# Designing a minibinder for a DUF7147 protein

The target is a DUF7147 domain-containing protein from Bacillaceae.

Target sequence: MIYKIVPLGEGYTDVHELLEIARTNQHRLRHFVILKAPGEHETAAYSLLLILASAEKSRFQPLYLCREGIPSVDSKRYTSFVRAAEESGFTPLELEVKHSTTFYSQHQYQAYLLSILKLQRLLERDQSIWS

Starting binder: MSEIEEYMRKKYGVSPNVYEIAKDLIESYAKKKLGEDAEIDDDEELFSVYEEMMEDEDAADAFEFFLREQ

The predicted pose of the binder on its target:
């Protein structure tokens, strides 16, 4: 399975893109994930991650990411994501992660996120003997 | 330097920065396995959790995936 983290938009419209993807792909929804990174400046940074199922026998599983910049659980971006998840029958999963600025490169950050998601068993696996 | 950090440097060649990320992965495994309130109090406990994580085929794959990408 090939996992691709797709960073969405910059600025205020990134959550709108994420929620539109969720709305138009209801049959492929798998997980709504909230990534909480404790702030080095006393502010938590939240990222929103939507995990879809791979398309028909595809080896590609898309993960859509609204990067950090969401300062609190009270923000409209955060509450809109939670509401969309609940309206689709999901409870968002919250995971503690390191802030993206901790990493030397985008590649290291994405490898870290994929490892966290693998540890949490949130990603599709290649064919296994128990499936 | 702790025993587990020396072990990680010898086995994987990790830098101090990569080691701190590896610790976070071990701690994430502990929270998944033992509950979100799980805390690792010292390096001996951290090493014990690492050894348990490496006995779990899926968790070991996730941990080693990160290290291979470094």
């Amino acid at each position: 399975m090939i996992y691709k983290i797709v960073p969405l938009g910059e600025g205020y419209t990134d959550v709108h893109e994420l929620l539109e993807i969720a709305r138009t792909n209801q049959h492929r929804l798998r997980h709504f994930v909230i990534l909480k990174a404790p702030g080095e400046h006393e502010t938590a940074a939240y990222s929103l991650l939507l995990i879809l199922a791979s398309a028909e026998k595809s080896r590609f599983q898309p993960l859509y990411l609204c990067r950090e910049g969401i300062p609190s659980v009270d923000s409209k971006r955060y509450t809109s994501f939670v509401r969309a998840a609940e309206e689709s029958g999901f409870t968002p999963l919250e995971l503690e992660v390191k802030h993206s600025t901790t990493f030397y490169s985008q590649h290291q950050y994405q490898a870290y996120l994929l490892s966290i998601l693998k540890l949490q068993r949130l990603l599709e696996r290649d064919q296994s003997i128990w499936s | 330097m702790s025993e587990i950090e020396e072990y990680m440097r010898k086995k994987y060649g990790v830098s101090p920065n990569v080691y701190e990320i590896a610790k976070d992965l071990i701690e994430s495994y502990a929270k998944k396995k033992l509950g979100e309130d799980a805390e690792i109090d010292d390096d001996e406990e951290l090493f014990s959790v690492y050894e348990e994580m490496m006995e779990d085929e899926d968790a070991a794959d996730a941990f080693e995936f990160f290290l291979r990408e470094q």

Every structure and every effect on binding described here is a computational prediction, not a measurement.

## 1. D24S/D56G

D24S/D56G comes out level with the starting design, our first baseline, in the prediction. Asp24, on the binder's helix 2, lies against the target's Lys98 and Tyr112 and hydrogen-bonds to the tyrosine. The shorter serine reaches only Lys98. Glycine at loop position 56 gives up a faint contact with the target's Arg121. Neither lost interaction seems essential, and the baseline stays.

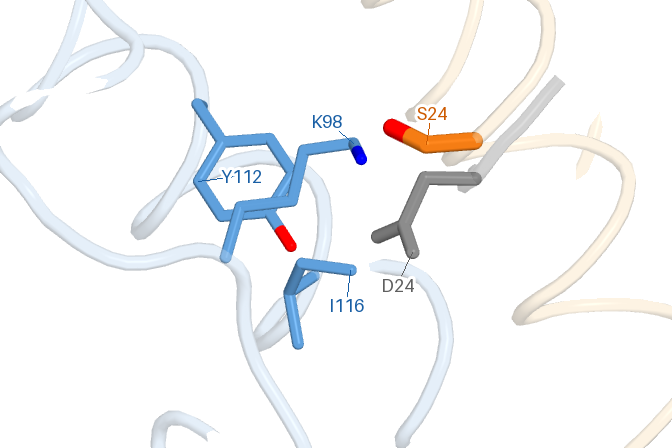
D24S near the target's Lys98, Tyr112 and Ile116, with the old side chain in gray, the new one in orange and target residues in blue. Here and below, any dashes link polar atoms that lie close in one sampled model; the text counts only contacts that most of the models share.

## 2. I21Y/F65Q

With I21Y/F65Q, predicted binding is about the same. On helix 2, Tyr21 keeps isoleucine's contacts with the target's Phe103, Gln108 and Tyr112, reaches Lys98 and hydrogen-bonds to the backbone of Thr102. On helix 4, Gln65 trades phenylalanine's packing against the target's Ala111, Leu114 and Lys118 for a hydrogen bond to that lysine. A gain at one site may offset a loss at the other. Neither change is kept.

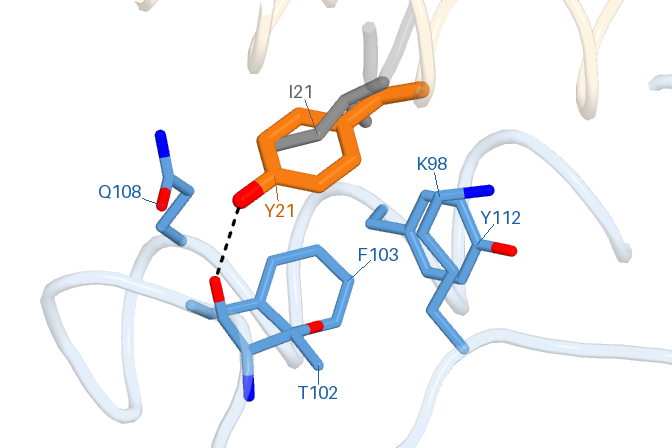
I21Y among the target's Lys98, Thr102, Phe103, Gln108 and Tyr112.

## 3. L25I

L25I comes out ahead in the prediction and becomes the baseline. Leu25, on helix 2, touches the target's Tyr112, Ser115, Ile116 and Leu119, whereas isoleucine touches only Tyr112. Elsewhere, the binder's Glu69 settles against the target's His107, and its Ser28 loses a hydrogen bond to the target's Gln120. These contacts do not explain the gain. Isoleucine branches closer to the backbone, and that shape may let the helices seat more comfortably.

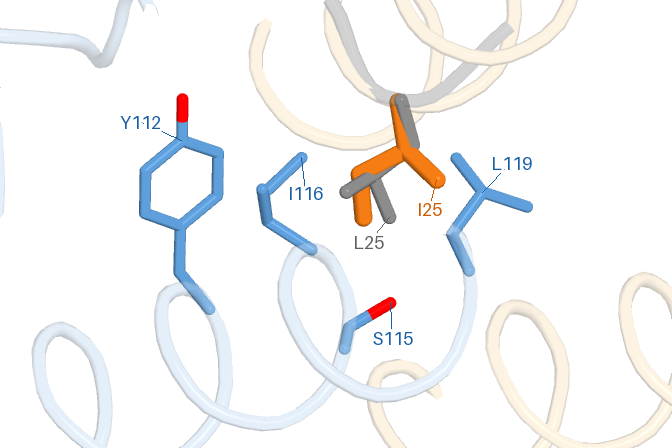
L25I beside the target's Tyr112, Ser115, Ile116 and Leu119.

## 4. A62L

A62L falls far behind in the prediction. Ala62, on helix 4, nestles against the target's Lys118 and Leu119 and shares a backbone hydrogen bond with Ser115. The leucine variant cannot be placed reliably on the target, so its contacts are unknown. With the binder's backbone this close, there is probably room for little more than a methyl group.

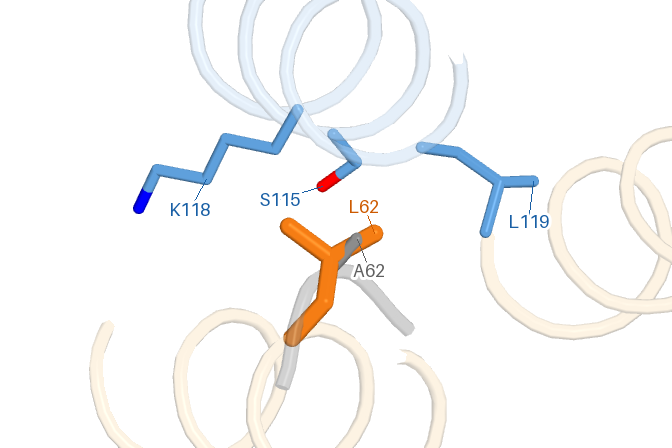
A62L with the target's Ser115, Lys118 and Leu119.

## 5. A62I/Q70S

The prediction puts A62I/Q70S far behind the baseline. Ile62 touches the target's Ser115, Lys118 and Leu119, but the backbone hydrogen bond is gone, as are the salt bridges from the binder's Asp58 and Asp61 to the target's Arg121 and Lys118. At the binder's tail, Ser70 loses glutamine's hydrogen bond to the target's Gln108. Crowding at 62 would fit design 4, though either change could contribute.

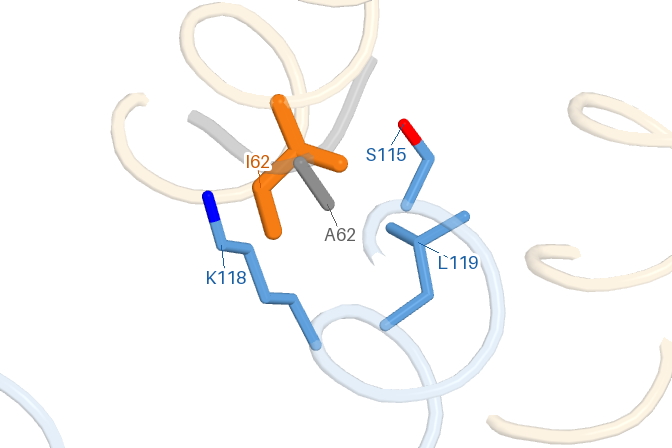
A62I against the target's Ser115, Lys118 and Leu119.

## 6. I21M/F63Y

I21M/F63Y trails by a wide margin in the prediction. Met21 still meets the target's Phe103 and Gln108 but loses Tyr112, and the binder's Asn17 stops hydrogen-bonding to Gln108. Position 63, on helix 4, only grazes the target's Ser115 with either ring. Flexible methionine may fill its site less well, or the new hydroxyl at 63 may disturb the binder itself.

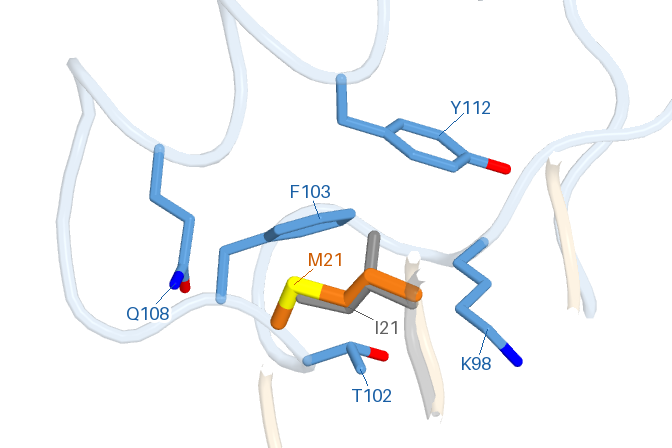
I21M near the target's Lys98, Thr102, Phe103, Gln108 and Tyr112.

## 7. D58A/A62T

D58A/A62T also lands far behind in the prediction. Alanine at 58, on helix 4, removes the salt bridges to the target's Arg121 and Arg125. Thr62 touches the target's Ser115, Lys118 and Leu119 without the backbone hydrogen bond, and the binder's Asp61 loses its salt bridge to Lys118. Lost charge pairing and added bulk are both plausible causes.

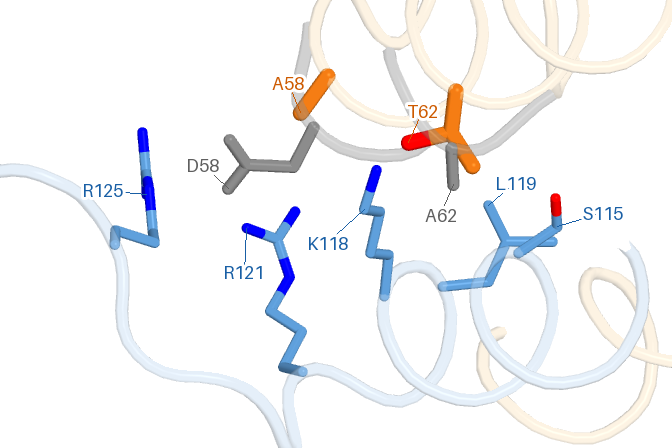
D58A/A62T facing the target's Ser115, Lys118, Leu119, Arg121 and Arg125.

## 8. N17F/A59I

For N17F/A59I, the predicted result is a large step back. Asn17, on helix 2, rests against the target's Tyr104 and hydrogen-bonds to Gln108. Phenylalanine keeps Tyr104 and adds Thr102, but cannot form that bond. On helix 4, Ile59 presses against the target's Lys118 and Leu119, where alanine hardly made contact. The binder's Asp24 and Lys31 lose their polar links to the target's Tyr112 and Glu96, suggesting that the extra bulk shifts the fit.

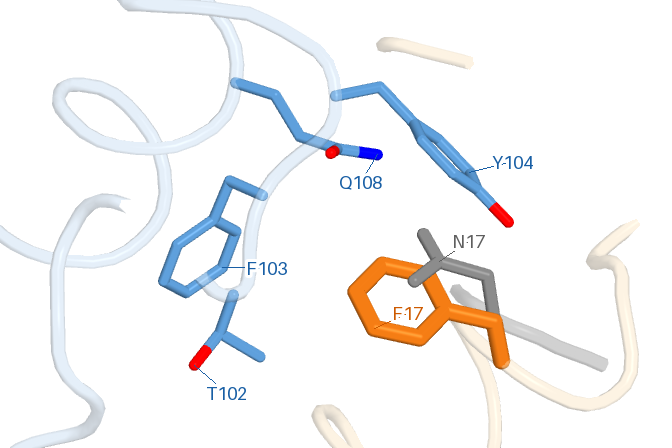
N17F beside the target's Thr102, Phe103, Tyr104 and Gln108.

## 9. I21V/F65W

I21V/F65W comes out far behind in the prediction. The smaller Val21 holds the target's Phe103 and Tyr112 but no longer reaches Gln108. Trp65 covers the same target residues as phenylalanine, Ala111, Leu114 and Lys118, while the binder's Asp61 loses its salt bridge to Lys118. One site may be underfilled or the other overfilled; the pair cannot tell us which.

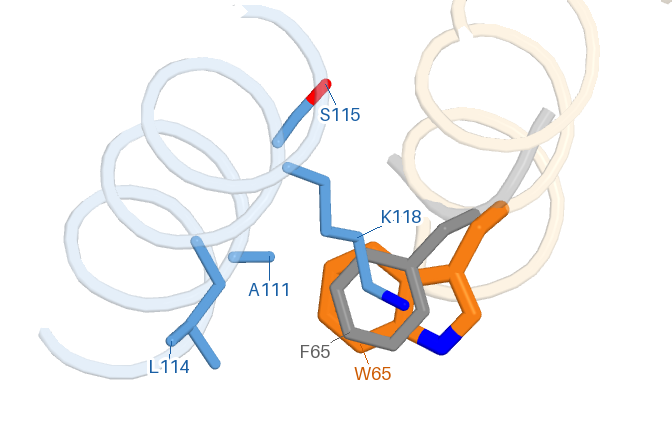
F65W over the target's Ala111, Leu114, Ser115 and Lys118.

## 10. F66S

On its own, F66S drops far behind in the prediction. Phe66, on helix 4, lays its ring across the target's Gln108, Ala111 and Tyr112. With serine there, no trustworthy arrangement of the complex emerges. A small polar side chain cannot replace that broad nonpolar surface, so the ring is likely an anchor.

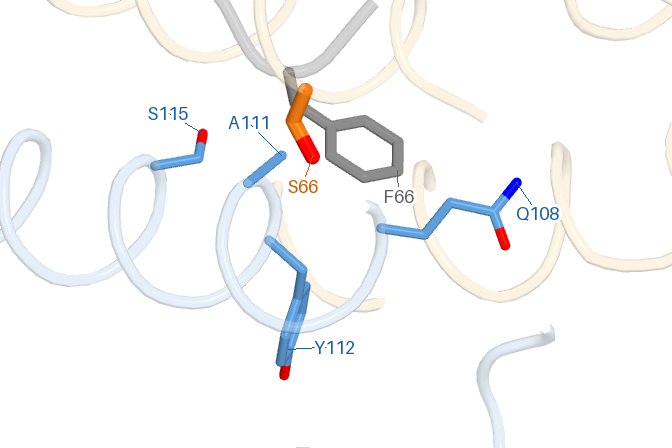
F66S with the target's Gln108, Ala111, Tyr112 and Ser115.

## 11. I25V/A62Y

The prediction leaves I25V/A62Y a long way behind. Val25 keeps the contact with the target's Tyr112, and Tyr62 keeps all of alanine's, including the backbone hydrogen bond to the target's Ser115. However, the binder's Asn17 and Ile21 both disengage from the target's Gln108. The local contacts offer no clear explanation, though this is another larger residue at 62 in a design that fares poorly.

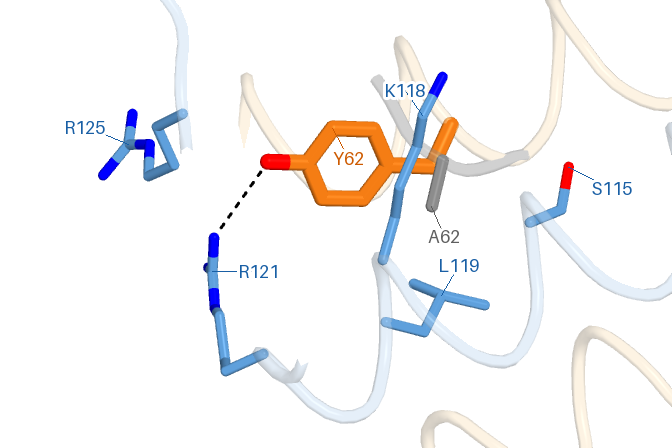
A62Y near the target's Ser115, Lys118, Leu119, Arg121 and Arg125.

## 12. V18R/S28T

V18R/S28T, both on helix 2, finishes far behind in the prediction. Arg18, like valine, only brushes the target's Gln108. Thr28 makes firmer contact than serine with the target's Ile116 and Leu119. Yet the binder's Lys31, Phe65 and Gln70 lose their links to the target's Glu96, Ala111 and Gln108, respectively. Such scattered losses hint that the whole binder shifts, without showing which change is responsible.

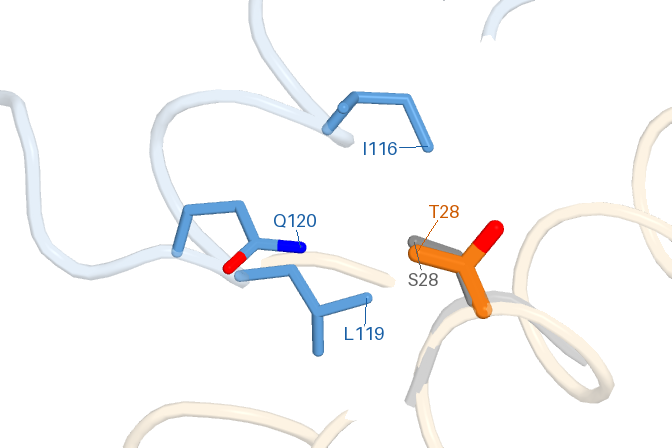
S28T next to the target's Ile116, Leu119 and Gln120.

## 13. N17H/D24W

N17H/D24W moves ahead in the prediction, and both changes join L25I in the baseline. His17 preserves asparagine's contact with the target's Tyr104 and its hydrogen bond to Gln108. Trp24 gives up aspartate's contacts with the target's Tyr112 and spreads over Lys98, Thr102 and Phe103. A broad ring suits the lysine's hydrocarbon chain and the neighboring phenylalanine, which may explain the gain, but neither change is tested alone.

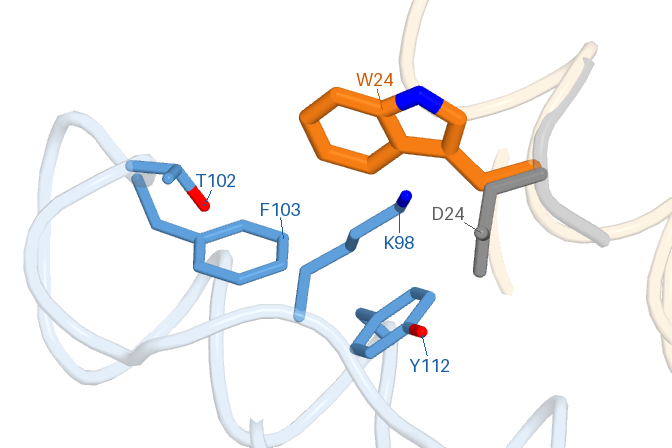
D24W among the target's Lys98, Thr102, Phe103 and Tyr112.

## 14. I25M/K32N

Against the new baseline, I25M/K32N is far behind in the prediction. Met25 leaves the target's Tyr112 for Ser115. Further along helix 2, Lys32 lies along the target's Leu119 and Gln120, while the shorter asparagine only skims Gln120. Removing a positive charge near the target's Arg121 might be expected to help, but the packing lost at the two sites may matter more.

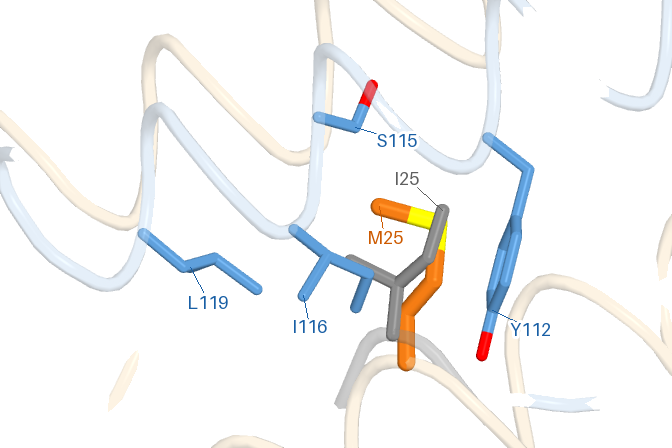
I25M beside the target's Tyr112, Ser115, Ile116 and Leu119.

## 15. A59M/F65I

A59M/F65I comes out behind in the prediction. Met59 reaches the target's Leu119 and Arg121, while Ile65 retains only Lys118, leaving Ala111 and Leu114 behind. Losing the ring may cost something, but design 2 loses it too and stays level, so the bulk at 59 could be involved as well.

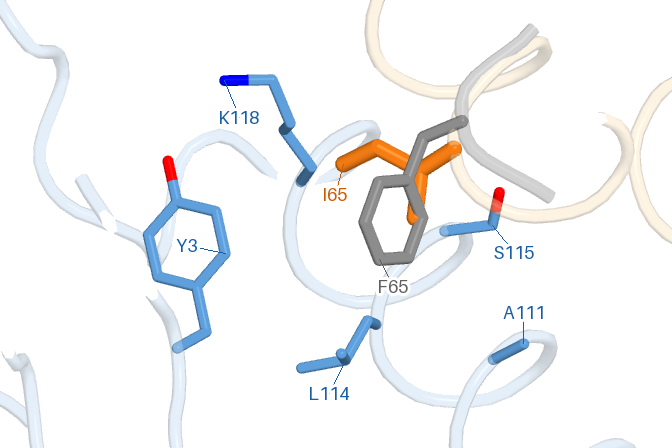
F65I with the target's Tyr3, Ala111, Leu114, Ser115 and Lys118.

## 16. H17Q/E69N

The prediction finds little to choose between H17Q/E69N and the baseline. Gln17 does what histidine did, touching the target's Tyr104 and hydrogen-bonding to Gln108. On helix 4, Asn69 keeps a backbone hydrogen bond to the target's His107, but loses glutamate's side-chain bond to it and the packing against His107 and Ala111. These polar swaps appear tolerated, though neither is carried forward.

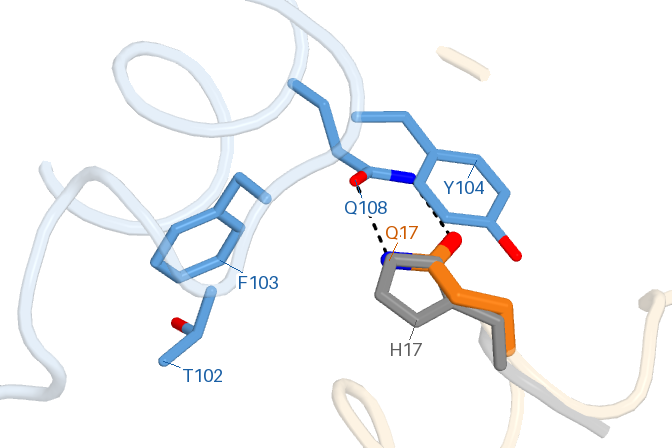
H17Q near the target's Thr102, Phe103, Tyr104 and Gln108.

## 17. S28D/E69L

With S28D/E69L, the design falls behind in the prediction. Asp28 brings a charge against the target's nonpolar Ile116, which serine only brushed. Leu69 touches the target's Ala111 but loses all hydrogen bonding to His107, some of which asparagine retained. Either mismatch could account for the decline.

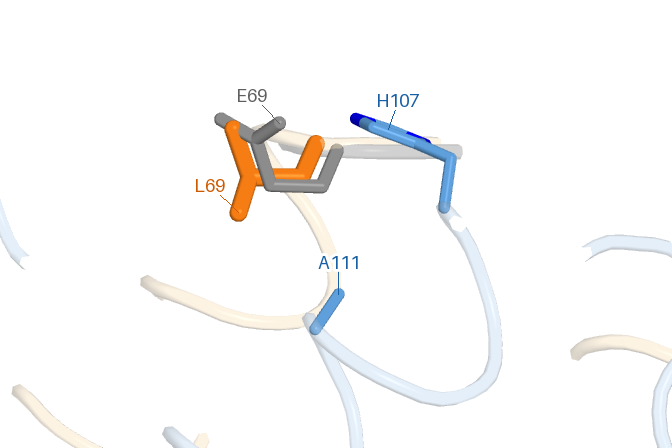
E69L beside the target's His107 and Ala111.

## 18. F66K/Q70W

F66K/Q70W ends up far behind in the prediction. The complex is too uncertain to assign new contacts. Lysine puts a charge where Phe66 covered the target's Gln108, Ala111 and Tyr112, and tryptophan replaces the glutamine that hydrogen-bonded to Gln108. Design 10 suggests that losing the ring at 66 could be enough.

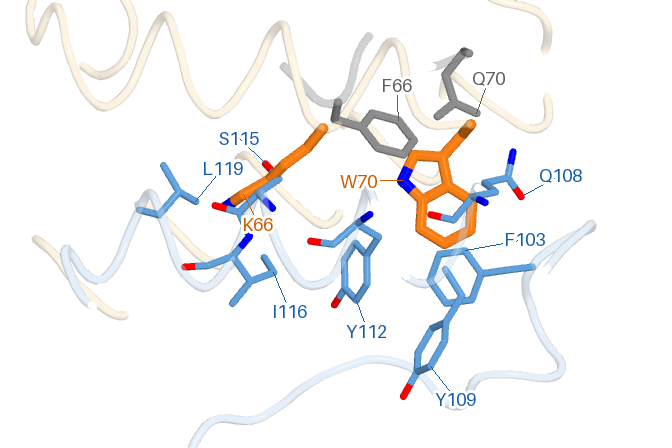
F66K/Q70W overlaid on the earlier design's pose, with the target's Phe103, Gln108, Tyr109, Tyr112, Ser115, Ile116 and Leu119.

## What this target wants

The best design is design 13, carrying N17H/D24W/L25I. It comes out far ahead of the starting binder in the prediction, with a confidently modeled interface.

Final binder: MSEIEEYMRKKYGVSPHVYEIAKWIIESYAKKKLGEDAEIDDDEELFSVYEEMMEDEDAADAFEFFLREQ

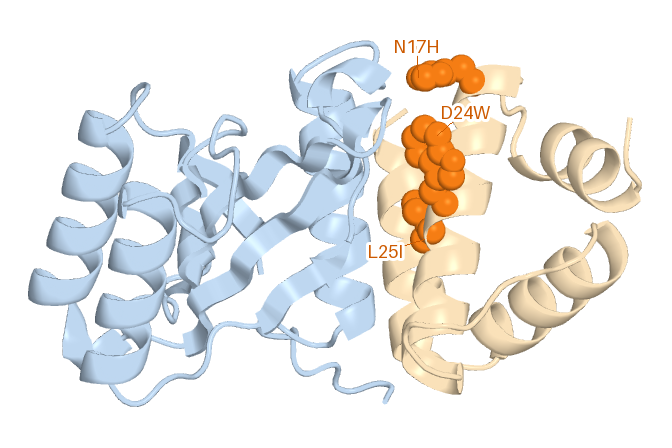
The final complex, with the target in pale blue, the binder in pale orange and the side chains that differ from the start as orange spheres.

On the binder's helix 4, the predictions favor phenylalanine at 66, over the target's Ala111 and Tyr112, and tiny alanine at 62, close to Ser115. Phe65 covers the target's Leu114, though it may be more negotiable. Around these, the best design pairs Asp56, Asp58 and Asp61 with the target's basic patch of Lys118, Arg121 and Arg125, and keeps a polar residue at 69 for the target's His107.

On helix 2, they favor isoleucine over leucine at 25, and a nonpolar side chain at 21 that spans the target's Phe103, Gln108 and Tyr112. Tryptophan at 24 does well alongside a residue at 17 that can hydrogen-bond to the target's Gln108. The binder's Lys31 pairs with the target's Glu96, and its Lys32 lies along Leu119.

The clearest things to avoid are enlarging Ala62 and removing the ring at 66. Larger residues at 28 and 59 also fare poorly, though only in combination with other changes. Throughout, the predictions seem to reward side chains that fit the space more than ones that simply touch more of the target.